The target is a 2Fe-2S ferredoxin-type domain-containing protein from Actinomycetes, possibly a single domain of it: MPRFRLRRPEPAPAASSEGRFEVELRRSGRTVAVPPGVTVLDAIRARGVEIESMCRSGICGSCQTRVLAGRVEHRDGFLTEEERERFMTPCVSRAPAGERIVLDL

The starting binder is a nanobody of 114 residues: QVQLVESGGGLVQAGGSLRLSCAASGSIADFDFMGWYRQAPGKQRELVAAILSNGSTIYADSVKGRFTLSRDNAKNTVYLQMNSLKPEDTAVYYCNVDLDEDYWGQGTQVTVSS

The site takes in the target's loop from Pro35 to Val38, the strand before it, a helix bearing Asp42, Ala46 and Arg47, and Arg20 in another loop. All structures here are modelled, so every effect on binding is a prediction, not a measurement. Numbering runs sequentially along each chain, without an antibody scheme.

In the binder's CDR1, Asp32 forms a salt bridge with target Arg47, and Phe33 rests on target Pro35 and Val38. Its CDR2 lies along the helix, its framework Tyr37 and Leu47 meet target Pro36 and Gly37, and its CDR3 Asp98 pairs with target Arg20. Each trial makes substitutions in the running best, initially this starting binder.

What happens with Asp32Gln and Phe33Glu in CDR1, plus Ser53Asp in CDR2? The variant is predicted to bind far worse, and the model cannot place it reliably. It gives up the charge that paired with target Arg47 and puts an acid where a ring covered target Pro35 and Val38. Either could be costly.

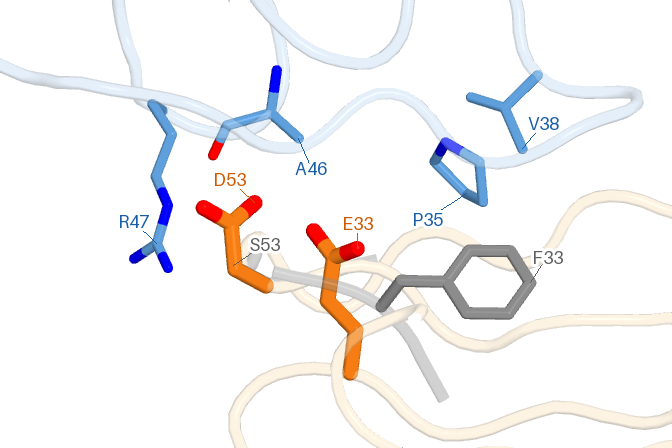
Phe33Glu and Ser53Asp overlaid on the earlier pose near target Pro35, Val38, Ala46 and Arg47, with old side chains gray, new ones orange and target residues blue. Here and below, any dashes link polar atoms that lie close in one sampled model; the description keeps to bonds found in a majority of the models.

How do Asn54Trp and Ile58Val in CDR2 fare with Asp98Ile in CDR3? The modelled interaction gets much weaker, with no dependable pose. Isoleucine cannot keep the salt bridge to target Arg20, valine has less reach toward target Val38, and tryptophan adds bulk beside target Ala46.

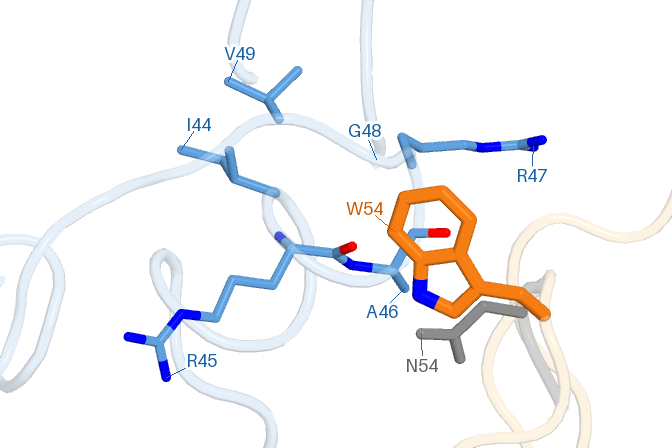
Asn54Trp overlaid on the earlier pose beside target Arg45, Ala46 and Arg47.

What about Leu52Val, Asn54Pro and Ile58Val, all in CDR2? This is a much poorer predicted binder, of uncertain placement. The original residues together covered target Val38, Asp42 and Ala46. Shorter side chains may leave gaps there, while proline restricts the loop's backbone.

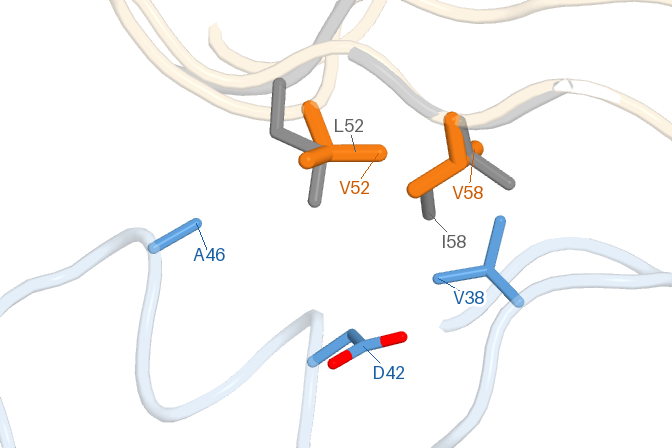
Leu52Val and Ile58Val overlaid on the earlier pose near target Val38, Asp42 and Ala46.

Where does Phe33Gly lead, combined with Asp100Leu and Asp102Glu in CDR3? It is expected to reduce affinity, and the pose is unresolved. Glycine leaves nothing to cover target Pro35 and Val38. Both aspartates lay near target Arg20, Asp100 only grazing it, so the cause could lie in either loop.

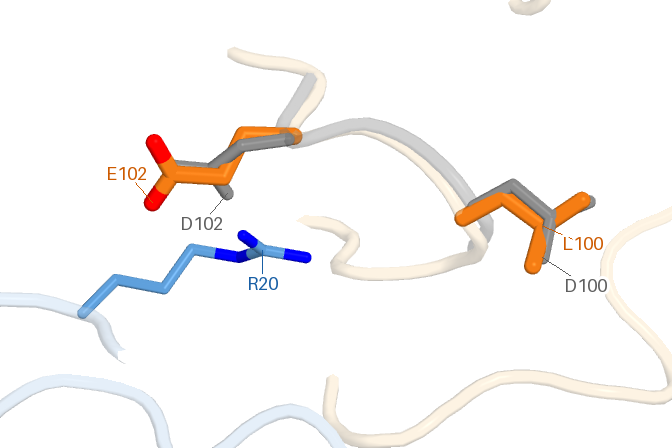
Asp102Glu and Asp100Leu with target Arg20.

What comes of Asp32Arg, Ser53Trp and Asn54Trp? They are predicted to weaken binding greatly, leaving no trustworthy pose. Arginine brings a positive charge where aspartate attracted target Arg47. The tryptophans may also crowd the helix end, where the binder's Ser53 hydrogen-bonded to the backbone of target Ala46.

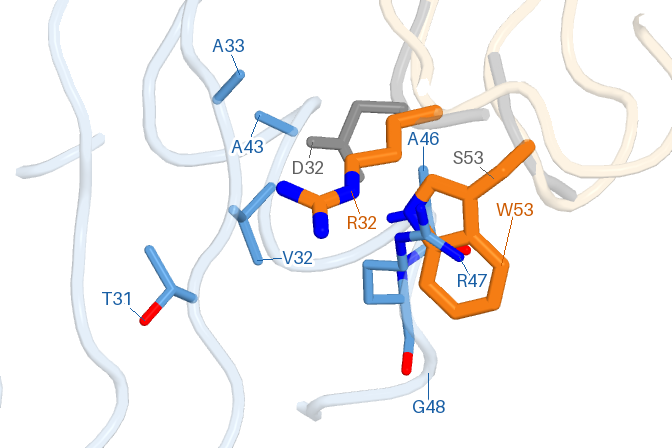
Ser53Trp and Asp32Arg overlaid on the earlier pose near target Ala33, Ala46 and Arg47.

What does Phe33Pro do on its own? The variant is predicted to bind far worse and finds no settled position. This time one substitution is responsible. Proline probably cannot replace the aromatic surface against target Pro35 and Val38, and it may distort CDR1 too.

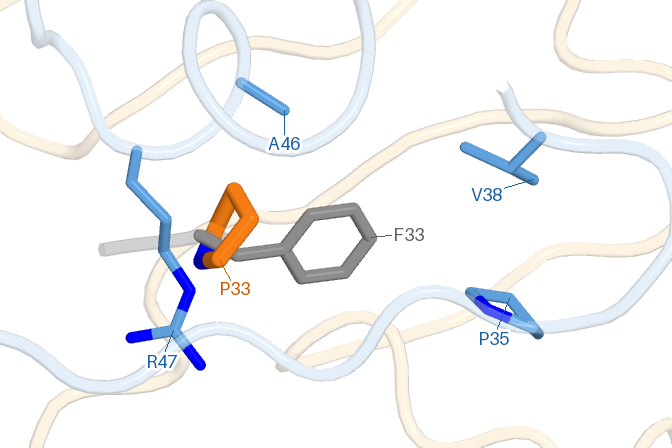
Phe33Pro with target Pro35, Val38, Ala46 and Arg47.

And Ile58Trp alone? The modelled interaction becomes far weaker, without a reliable pose. Isoleucine sat against target Val38 and Asp42. The larger indole ring may be hard to accommodate in this particular binder, though no new contacts are available to confirm that.

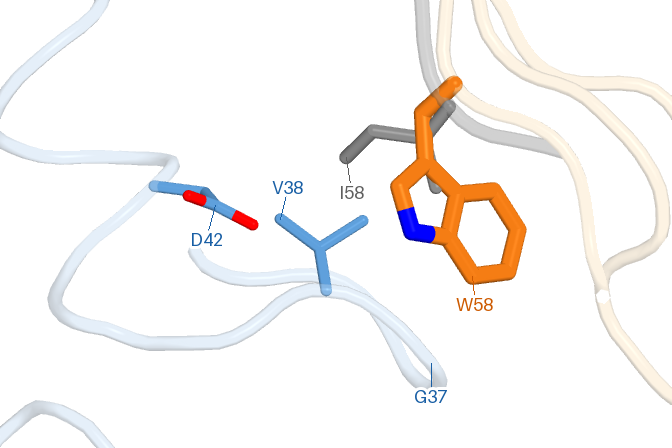
Ile58Trp overlaid on the earlier pose near target Gly37, Val38 and Asp42.

How does the binder respond to Phe33Tyr, Asn54Gln and Ile58Arg? It becomes a much poorer predicted binder, with its placement in doubt. Arginine could in principle pair with target Asp42, but it replaces a nonpolar contact with target Val38. The other two changes are chemically mild, and their share is unknown.

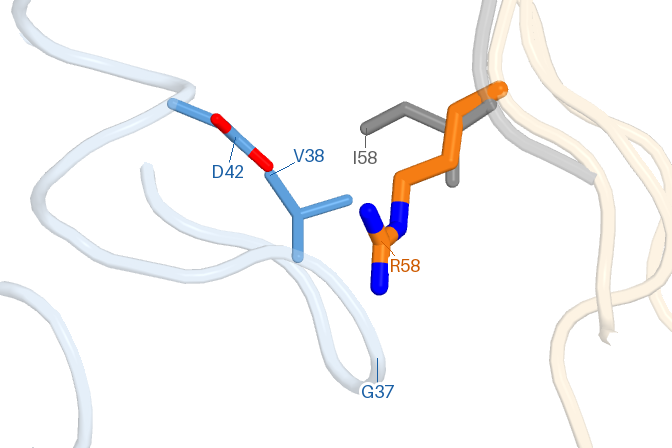
Ile58Arg overlaid on the earlier pose near target Gly37, Val38 and Asp42.

What follows from Asp32Glu with Ser53Gly? The pair is predicted to weaken binding, and the pose shifts. Glutamate keeps the salt bridge to target Arg47, but glycine loses serine's contact with that residue and its hydrogen bond to target Ala46. Keeping the charge pair is apparently not enough.

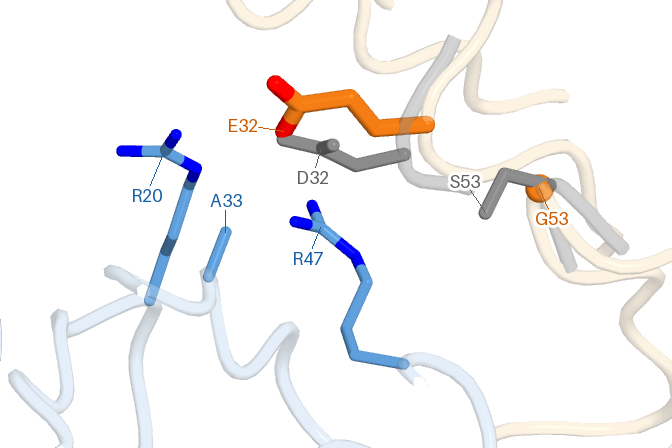
Asp32Glu and Ser53Gly near target Ala33 and Arg47, with the old binder overlaid on the new pose.

What if Asp30Asn in CDR1 joins Phe33Tyr and Leu52Arg? The set is expected to reduce affinity sharply, and no clear pose emerges. Asparagine removes a charge at the fringe of target Arg47. Arginine replaces a leucine that fitted against target Asp42 and Ala46, where a long, charged side chain may sit badly.

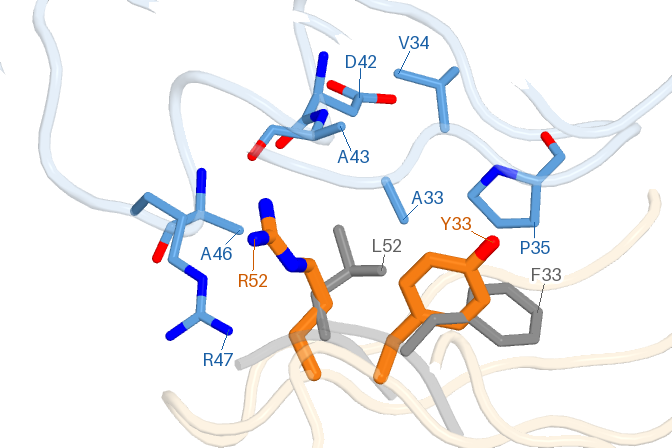
Phe33Tyr and Leu52Arg overlaid on the earlier pose near target Pro35, Asp42 and Ala46.

How does Phe33Tyr do with just Asn54Asp? This variant is predicted to bind much worse and cannot be positioned with confidence. Tyrosine retains a ring for target Pro35, while aspartate puts a negative charge by target Ala46. Carbonyls at that helix end could repel it, but the two effects cannot be separated.

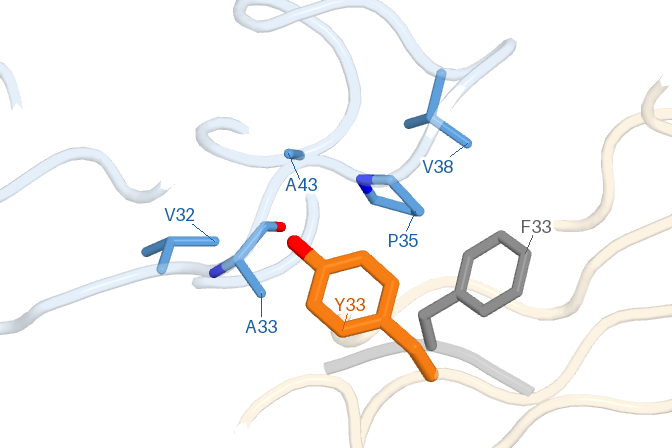
Phe33Tyr overlaid on the earlier pose near target Ala33, Pro35 and Val38.

What is the effect of Asp100Gly alone? The modelled interaction gets stronger, and this becomes the running best. Aspartate only brushed target Arg20, whereas glycine hydrogen-bonds to it through the binder's backbone. Glycine's small size and flexibility probably let CDR3 adopt the necessary shape.

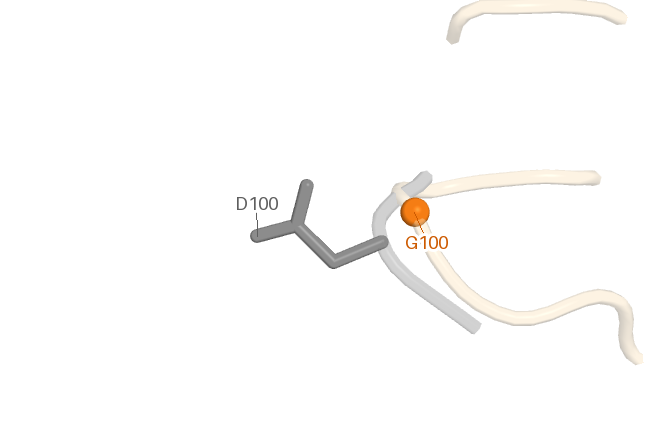
Asp100Gly, with no target residue close enough to be drawn.

With Gly100 in place, what do Ala29Ser, Phe33Tyr and Asp102Ser bring? They are expected to enhance affinity, and all are carried forward. The binder's Tyr33 lies on target Ala33 and Pro35 instead of Pro35 and Val38. Its Ser29 makes no lasting contact, and Ser102 only skims target Arg20.

Neighbouring CDR1 residues gain contacts: Asp30 forms a salt bridge with target Arg47, the backbone of Phe31 hydrogen-bonds to that arginine, and Asp32 meets target Val32. The loop seems better seated, though no single substitution can be credited. Tyrosine's earlier setbacks may reflect its companions or the different background.

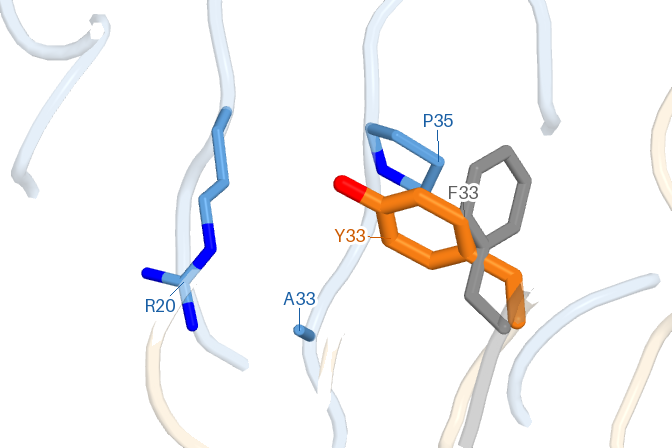
Phe33Tyr with target Arg20, Ala33 and Pro35, the old binder overlaid on the new pose.

Next, what about Asp30Leu, Leu52Gly and Ser102Gly? The result is a far poorer predicted binder with no convincing pose. Leucine cannot make the new salt bridge to target Arg47, and Gly52 removes the side chain spanning target Val38, Asp42 and Ala46. Both losses look more serious than losing the marginal contact of the binder's Ser102.

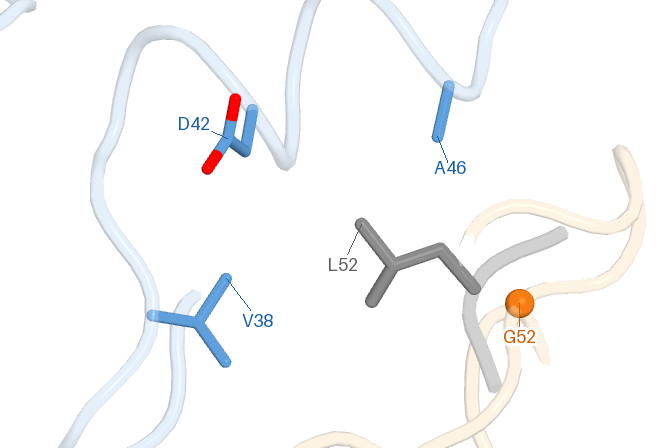
Leu52Gly overlaid on the earlier pose near target Val38, Asp42 and Ala46.

How do Asp32Glu and Gly100Asp work out? They are predicted to weaken binding severely, leaving the pose undetermined. The binder's Asp32 now bridges target Arg47 and the backbone of target Ala33, an arrangement a longer acid might not fit. Restoring Asp100 also reverses the substitution that brought the backbone hydrogen bond to target Arg20.

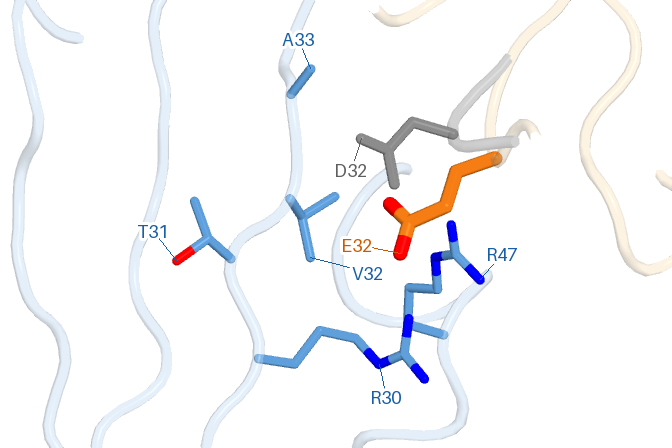
Asp32Glu overlaid on the earlier pose near target Val32, Ala33 and Arg47.

What happens in CDR3 with Gly100Ala and Glu101Arg? The modelled interaction gets much weaker, and placement is unreliable. Even a methyl group might disfavor the backbone shape that reaches target Arg20. Equally, the new arginine might repel that residue, which glutamate lightly touched.

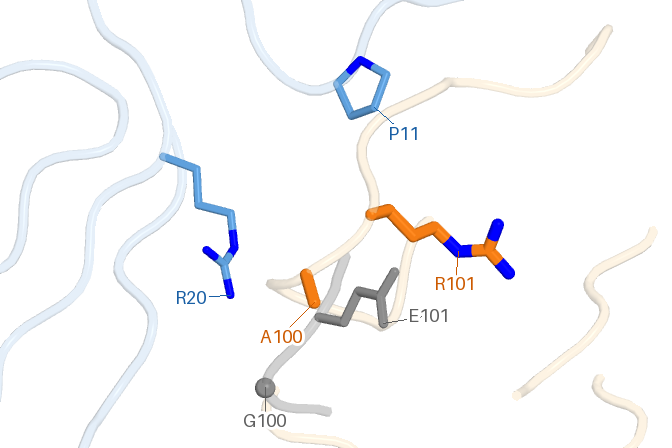
Gly100Ala and Glu101Arg overlaid on the earlier pose near target Pro11 and Arg20.

What does Ser53Pro do together with Ile58Trp? The variant is predicted to bind better and becomes the running best. Proline gives up the hydrogen bond to target Ala46 but nestles against it and Arg47. Tryptophan covers target Gly37 and Val38 and hydrogen-bonds to the backbone of Gly37. In the binder's framework, Leu47 moves from target Gly37 to Pro36, and Tyr37 loses its hydrogen bond to target Pro36.

Ile58Trp alone greatly weakened predicted binding in the starting design. Its fit therefore seems to depend on Pro53, the substitutions already adopted, or both.

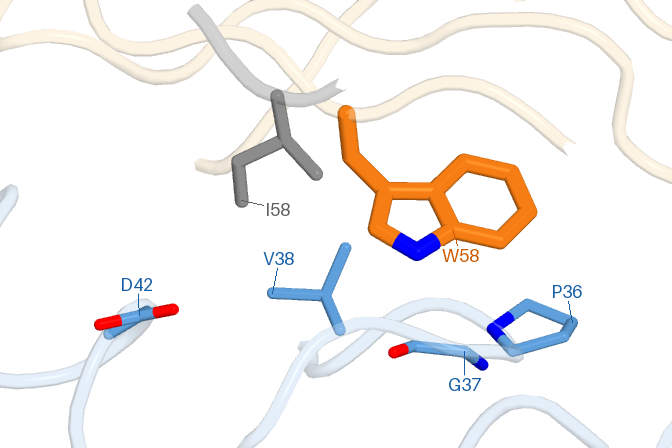
Ile58Trp with target Pro36, Gly37, Val38 and Asp42.

How do Tyr33Ser, Asn54Phe and Gly100Lys fare? They are expected to reduce affinity greatly, and the model settles on no pose. Serine removes the ring over target Ala33 and Pro35, phenylalanine adds bulk at target Ala46, and lysine brings a like charge toward target Arg20. Any of these could contribute.

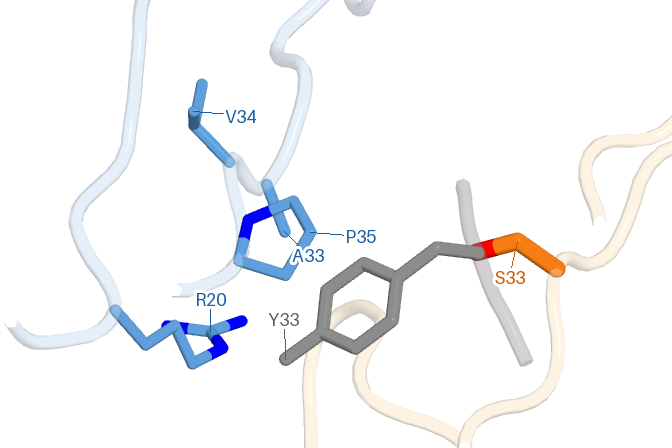
Tyr33Ser overlaid on the earlier pose near target Ala33, Val34 and Pro35.

The best design overall carries Ala29Ser, Phe33Tyr, Ser53Pro, Ile58Trp, Asp100Gly and Asp102Ser. It is predicted to bind far better than the start, with a confidently modelled interface: QVQLVESGGGLVQAGGSLRLSCAASGSISDFDYMGWYRQAPGKQRELVAAILPNGSTWYADSVKGRFTLSRDNAKNTVYLQMNSLKPEDTAVYYCNVDLGESYWGQGTQVTVSS

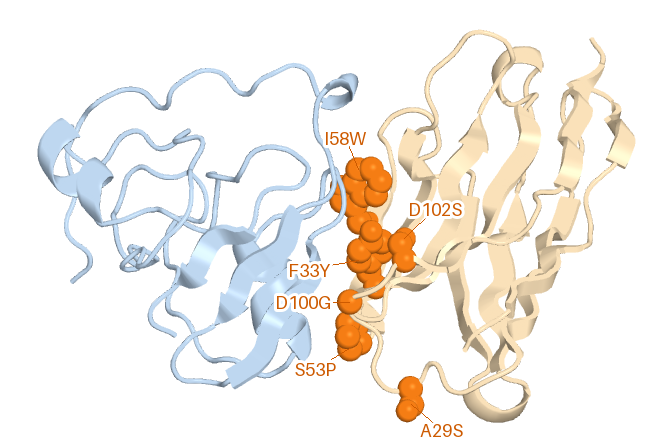
The final complex, with the target pale blue, the binder pale orange and side chains that differ from the start as orange spheres.

The predictions favor a binder that meets the target's arginines with acids and backbone hydrogen bonds. Binder Asp30 and Asp32 pair with target Arg47, which the backbone at positions 30 and 31 also holds, and Asp30 reaches target Arg30 as well. Binder Asp98 and a glycine at position 100 engage target Arg20.

For the nonpolar surface, the models favor an aromatic ring at binder position 33 over target Ala33 and Pro35, framework Tyr37 and Leu47 against target Pro36, and Leu52 across target Val38, Asp42 and Ala46. Compact Pro53 and Asn54 suit the helix end, while Trp58 suits target Gly37 and Val38 only in the right background.

The predictions argue against losing the ring at binder position 33, shrinking Leu52, crowding positions 53 and 54, replacing Gly100, or putting positive charges near the target's arginines. Most of these warnings come from combined substitutions, so they are less certain for any one residue.